Scientist: The target is a cupin domain-containing protein from Pseudomonadota: MKLVMLSQDTVEASEPFLPAQEKIVSGHPQQQVWQHYSNQGRVFHAGVWQSDIGKWNVNYTEEEYCHILEGVSVVTDTFGTSTILKVGDHFVVPAGFNGTWEVVEPTKKIYVVYEESVAES

The starting binder is a nanobody: QVQLQESGGGLVQAGGSLRLSCAKSGRTSFIYAMGWFRQAPGKEREFVAAISLSRGSTNYADSVKGRFTILRDKGMNTAYLQMNSLEPEDTAVYYCAARPYPLSSTDDYAFWGQGTQVTVSS

Predicted complex (target, then binder):
């Protein structure tokens, strides 16, 4: 096994896509993904994600580590608490998080996603 | 382009069974879940079931738990919806959907099929 670099030059970007229309609050948050790594059991994934300006509803069922590479985003929970996310910030969105993600300046992040391999939880 | 093609819809009597299939094709390495939604006339589209292509975990709407089963093939290119104990209320157009990484919701599907009609007569 070799190290997997999360450089955009090593994989092709996805076709552009949007969140489901009913999830979009404002803007046109067109997104792309560079999926650099998936383990053999496909429960662990790492790559780069990018979104244009927009705001949409989020409902996480996965654990996601994020590291902001470019731009500015604001994530707001269901209690109304907002967190401004800027270049260099790193954080976890835990499974069960609900709220909104707003891209204020086009945002790019490293993501690492883990999904437990059980049917419940 | 990601393409989704449903099949297996039709007319069935109450209490009967149908199996829907959805094949995904095109460049799909970034797709990590497939699901089924349905829309009855005059109603909003509603979630039915989903399966993670990565770990095989499943989710079901409460209205179908115990009656419907979502499955995937080993190649992860096809999702199936086995529908048992069908009721007239299950009558709808059933849509296959796919979720790319990293959308932040099990309900946030970006790619959709054209739909297949399921009609349950009493």
């Amino acid at each position: 096994m070799k190290l997997v670099m999360l450089s955009q030059d090593t994989v092709e970007a996805s076709e552009p896509f949007l969140p489901a229309q009913e999830k979009i609050v404002s803007g046109h948050p067109q997104q792309q993904v560079w999926q650099h790594y998936s383990n053999q059991g496909r429960v662990f994934h790492a790559g780069v994600w990018q979104s244009d300006i927009g705001k949409w509803n989020v409902n996480y069922t996965e654990e996601e580590y994020c590291h902001i590479l470019e731009g500015v985003s604001v994530v707001t929970d269901t209690f109304g608490t907002s967190t401004i996310l800027k270049v260099g910030d790193h954080f976890v969105v835990p499974a069960g998080f609900n709220g909104t993600w707003e891209v204020v300046e086009p945002t790019k992040k490293i993501y690492v996603v883990y999904e437990e391999s059980v049917a419940e939880s | 382009q990601v393409q989704l093609q449903e099949s297996g819809g039709g007319l069935v009597q109450a209490g009967g069974s149908l199996r829907l299939s959805c094949a995904k094709s095109g460049r799909t390495s970034f797709i990590y879940a497939m699901g089924w939604f349905r829309q009855a006339p005059g109603k909003e589209r509603e979630f039915v079931a989903a399966i993670s292509l990565s770990r095989g975990s499943t989710n079901y709407a409460d209205s179908v738990k115990g009656r419907f089963t979502i499955l995937r093939d080993k190649g992860m290119n096809t999702a199936y919806l086995q529908m048992n104990s069908l009721e007239p209320e299950d009558t709808a157009v059933y849509y296959c959907a796919a979720r790319p990484y990293p959308l932040s919701s099990t309900d946030d599907y970006a790619f959709w099929g054209q739909g297949t009609q399921v009609t349950v007569s009493s």

Where do they meet?

Colleague: All structures and binding effects here are computed, not measured, and numbering runs sequentially along each chain, without an antibody scheme. CDR1 and CDR2 meet acidic target residues, including E12, E62 and E115. CDR3 lies against the target's F17 loop and strands carrying V33, Y60 and Y111.

Scientist: Give me a call on S to R at position 104, S to F at 105 and F to L at 111: keep, cut, or indifferent?

Colleague: Cut; predicted binding worsens. In CDR3, S104 shares a backbone hydrogen bond with target N59, S105 bonds to target K23, and F111 rests on target E15 and F17. The variant cannot be placed reliably, so the cause is unclear.

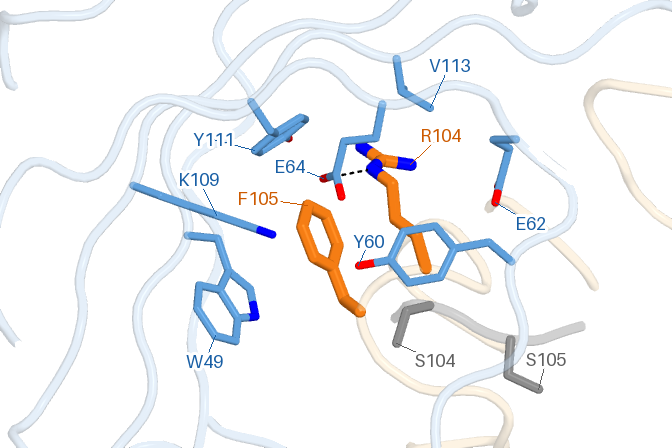
S to R at position 104 and S to F at 105 near target Y60 and E62, with old side chains gray, new ones orange and target residues blue. Here and below, any dashes link polar atoms that lie close in one sampled model; the discussion ignores those that don't recur across predictions.

Scientist: How's binding affected by S to N at position 29, S to G at 104 and F to N at 111?

Colleague: Negatively, the prediction says. CDR1's S29 originally bonds through its backbone to target Q35, but the new contacts are uncertain. Both variants alter binder positions 104 and 111, so either could be sensitive.

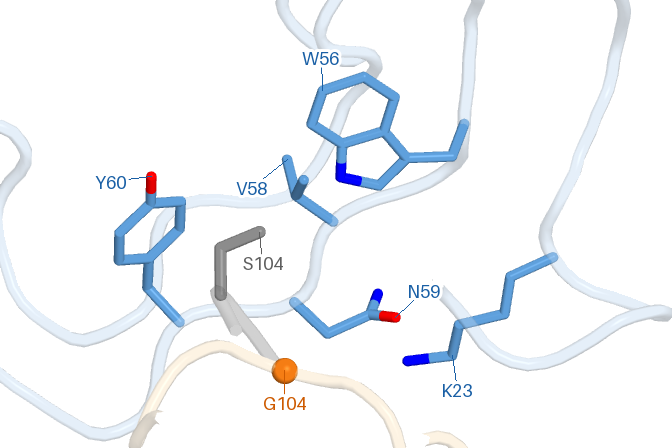
S to G at position 104, near target V58, N59 and Y60.

Scientist: Describe the binding consequence of S to G at position 54 with Y to Q at 101, briefly.

Colleague: Large predicted improvement, making this the running best. CDR2's position 54 gives up its hydrogen bond to target R42's backbone, while CDR3's position 101 trades target Q35 and H45 for Y111 and V113. Binder I31 now bonds to R42, and binder F30 reaches target F17. Smaller residues may let the loops settle, though neither mutation is isolated.

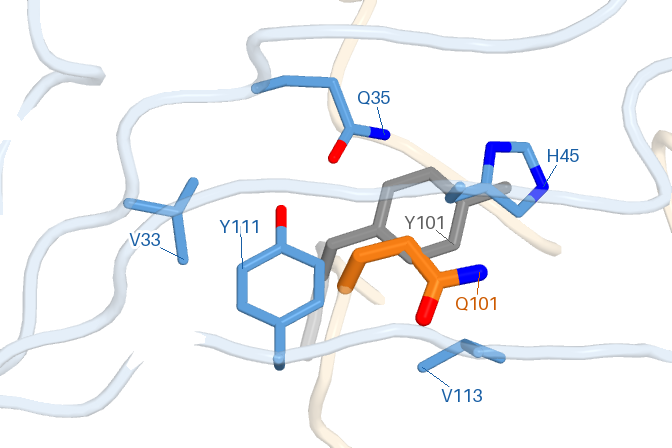
Y to Q at position 101, near target Q35, H45, Y111 and V113.

Scientist: Would F to W at position 30 with D to E at 108 make the binder better?

Colleague: Probably not; it looks far worse in the model. CDR1's F30 sits against target S14, F17 and V33; tryptophan swaps F17 for Q35. CDR3's longer E108 reaches target K23, but binder R55 loses contacts with target E115. Added bulk may shift the fit.

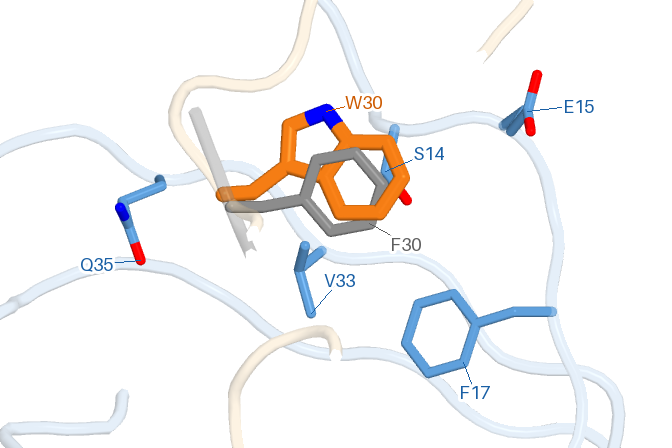
F to W at position 30, near target S14, F17, V33 and Q35.

Scientist: Your call on R to K at position 27?

Colleague: Indifferent; predicted binding is flat, so R27 stays. Lysine keeps this CDR1 salt bridge to target E12 but loses hydrogen bonds to the E12 and A13 backbone, suggesting those add little.

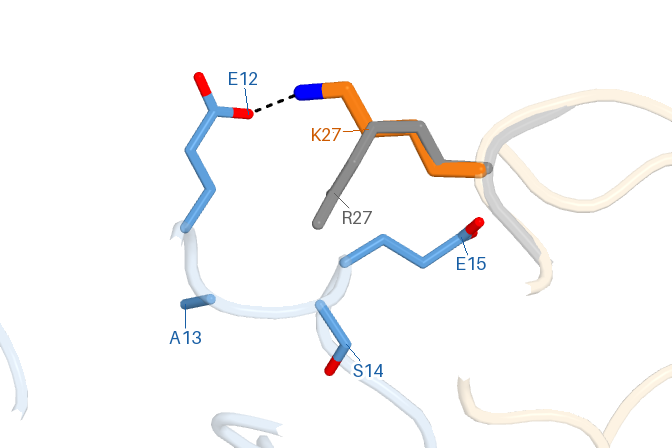
R to K at position 27, near target E12 and A13.

Scientist: How's binding affected by S to N at position 104 with F to Y at 111?

Colleague: Very negatively, as modelled. In the running best, S104 pairs with the backbone of target Y60 and T61, and F111 lies on target E15 and F17. Without a trustworthy structure for the variant, I can't tell whether the new amide or hydroxyl is responsible.

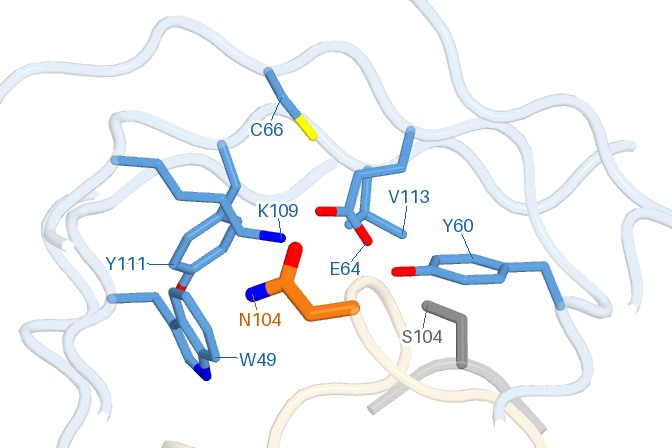
S to N at position 104, overlaid on the earlier design's pose near target Y60, E64 and Y111.

Scientist: A verdict on the binding consequence of L to I at position 103?

Colleague: None, by prediction, so leucine stays. In CDR3 it only grazes target F17, whereas isoleucine contacts target Y60, E64 and V113. Losses elsewhere, including binder R45's salt bridge to target E22, may cancel that gain.

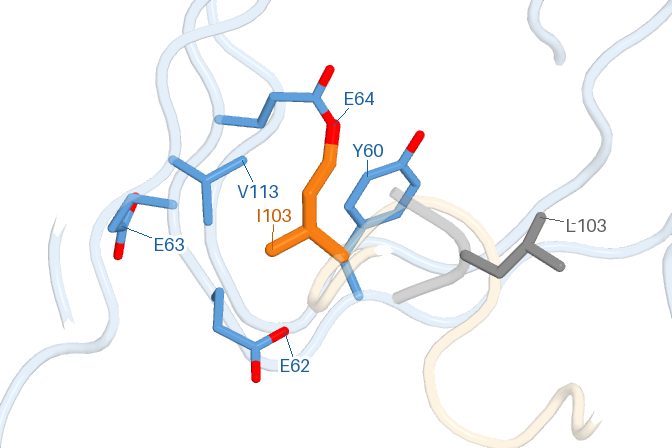
L to I at position 103 near target Y60, E64 and V113, with the old binder overlaid on the new pose.

Scientist: Would G to S at position 54, P to G at 102 and S to R at 105 help?

Colleague: Probably not; predicted binding is far worse. Serine regains contact with target R42, but glycine loses the CDR3 proline's packing against target W49 and Y111. Arginine exchanges hydrogen bonds to target N59 for a salt bridge to E62. Any of the three could be at fault.

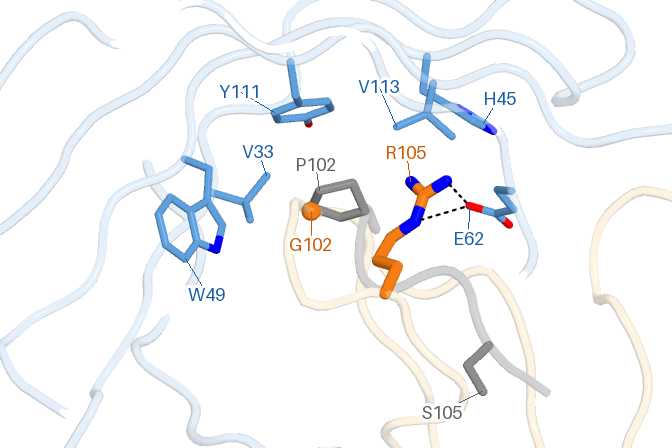
S to R at position 105 and P to G at 102 near target W49, E62 and Y111, with the old binder overlaid on the new pose.

Scientist: Keep, cut, or indifferent on R to H at position 27, S to I at 104 and Y to F at 109?

Colleague: Indifferent; computed binding is flat, and none carries forward. Histidine touches target E12 without the salt bridge. Isoleucine keeps the backbone bond to target Y60 and rests against T61, E62 and V113, perhaps compensating. CDR3's position 109 hardly reaches the target either way.

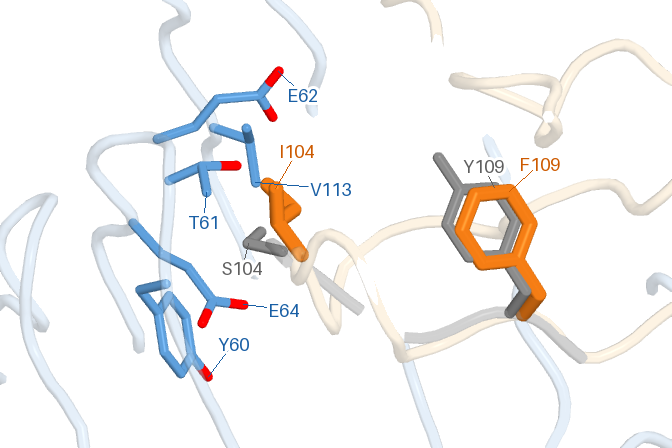
S to I at position 104 and Y to F at 109, with target Y60, T61, E62 and V113.

Scientist: How's binding affected by S to D at position 52 with L to F at 103?

Colleague: Very negatively, in the prediction. CDR2's S52 hydrogen-bonds to target E115, which could repel aspartate, and phenylalanine may be too bulky where L103 made little contact. Both are guesses, since no dependable pose emerges.

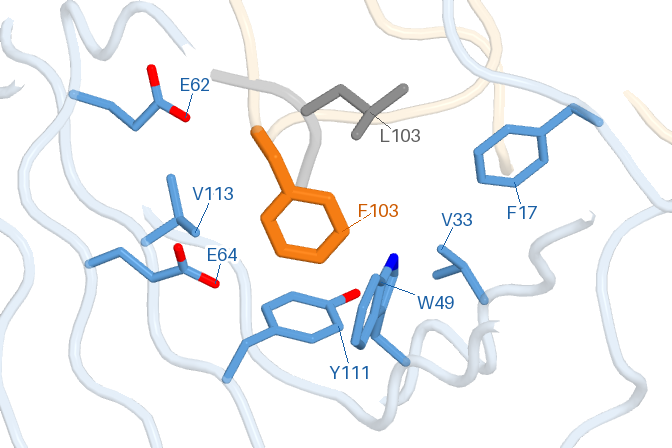
L to F at position 103, near target F17, W49 and Y111.

Scientist: Sum up the binding consequence of F to L at position 30.

Colleague: Steep predicted decline. The variant has no reliable placement, but this lone mutation suggests the flat aromatic ring against target S14, F17 and V33 matters. Together with the tryptophan variant, it points to a narrow shape preference.

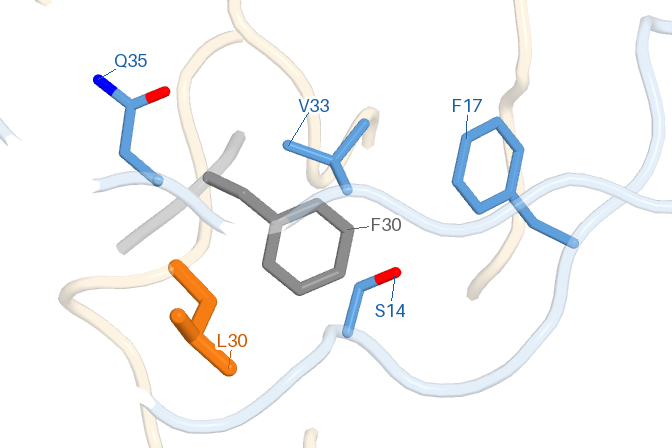
F to L at position 30, near target S14, F17 and V33.

Scientist: Would P to V at both positions 100 and 102 make the binder better?

Colleague: Probably not; it models worse. V100 still touches target F17, and V102 keeps target W49 and Y111 while adding V33. But binder F30, I31 and Q101 lose contacts, perhaps because replacing the prolines reshapes CDR3.

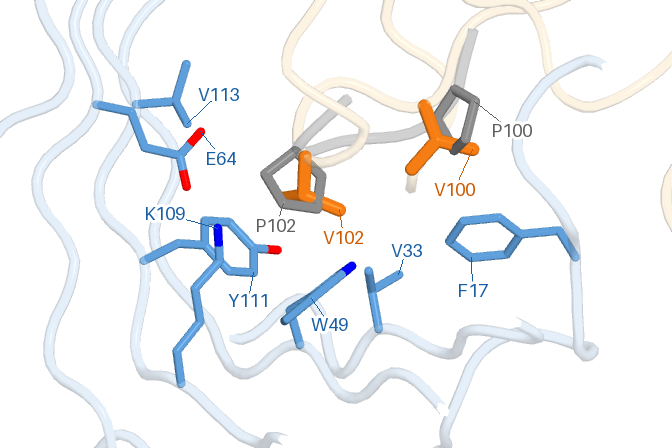
P to V at positions 100 and 102, near target F17, V33, W49 and Y111.

Scientist: Give me a call on Y to S at position 32, P to G at 102 and S to H at 104.

Colleague: Keep; predicted binding improves, and this becomes the running best. Histidine stays against target Y60 and hydrogen-bonds to E62, replacing serine's backbone bonds. CDR1's position 32 lets go of target H45, and glycine sheds proline's packing, while binder L103 gains target P19. Flexibility may help CDR3 settle in this combination, but the credit can't be divided.

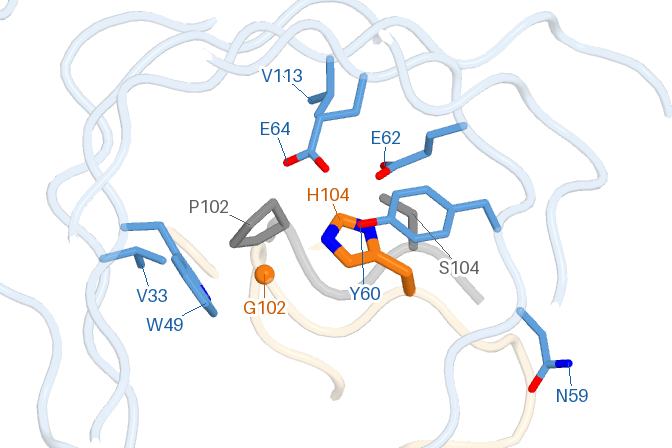
S to H at position 104 and P to G at 102, near target W49, Y60 and E62.

Scientist: How's binding affected by Q to Y at position 101 with Y to F at 109?

Colleague: It isn't, really, by prediction, so the running best stands. Both residues at 101 contact target Q35 and Y111; tyrosine hydrogen-bonds to target H45 instead of E62, apparently an even trade. Position 109 still only brushes target A20.

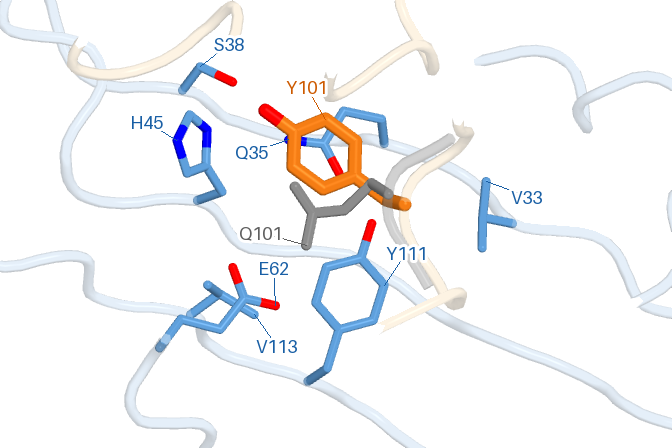
Q to Y at position 101, near target Q35, H45, E62 and Y111.

Scientist: Describe the binding consequence of S to K at position 52.

Colleague: Improvement, as predicted, so it carries forward. Serine by now scarcely reaches target E115. Lysine lies against it, hydrogen-bonds to target T61 and forms a salt bridge with E62, while binder S57 gains a bond to E115. A long, positive side chain seems to suit this acidic patch.

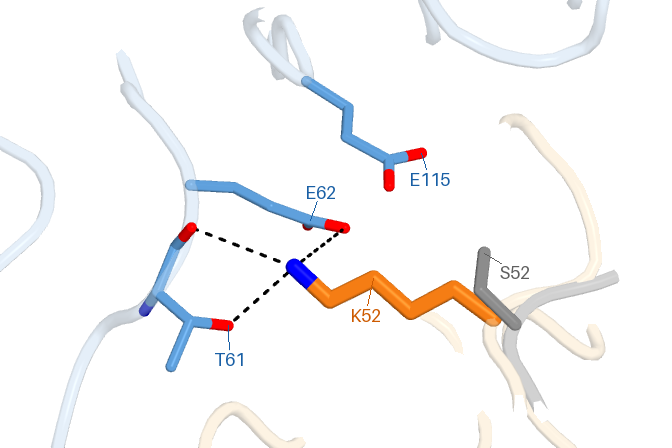
S to K at position 52, near target T61, E62 and E115.

Scientist: Which design is best overall?

Colleague: The one carrying S32, K52, G54, Q101, G102 and H104. Its interface is confidently modelled, and it is predicted to bind far better than the start: QVQLQESGGGLVQAGGSLRLSCAKSGRTSFISAMGWFRQAPGKEREFVAAIKLGRGSTNYADSVKGRFTILRDKGMNTAYLQMNSLEPEDTAVYYCAARPQGLHSTDDYAFWGQGTQVTVSS

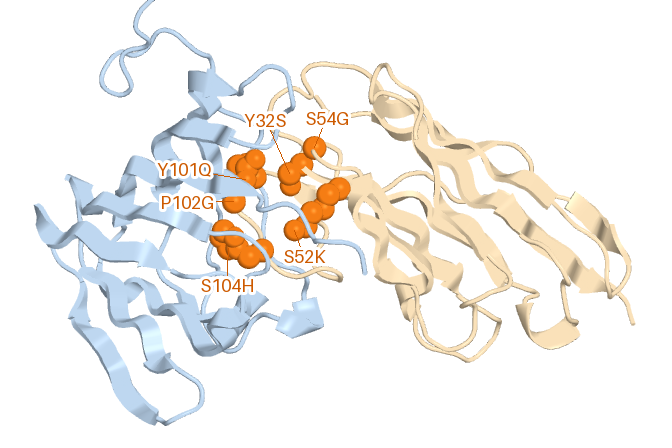
The final complex, with the target pale blue, the binder pale orange and side chains that differ from the start as orange spheres.

Scientist: So what does this target want from a binder?

Colleague: The predictions favor positive side chains at binder positions 52 and 55, facing the target's E62 and E115 patch, and phenylalanine at 30 against target S14 and V33. Binder F111, on target E15 and F17, also looks worth preserving: every variant replacing it fares worse, though each also changes 104. G54 and H104 are favored within combinations, while 27 and 101 tolerate some substitution.

Avoid leucine at 30. With less certainty, since they come alongside other mutations, avoid tryptophan there, an acid at 52, valines at 100 and 102 together, and bulky replacements for S105, whose small polar side chain bonds to target N59.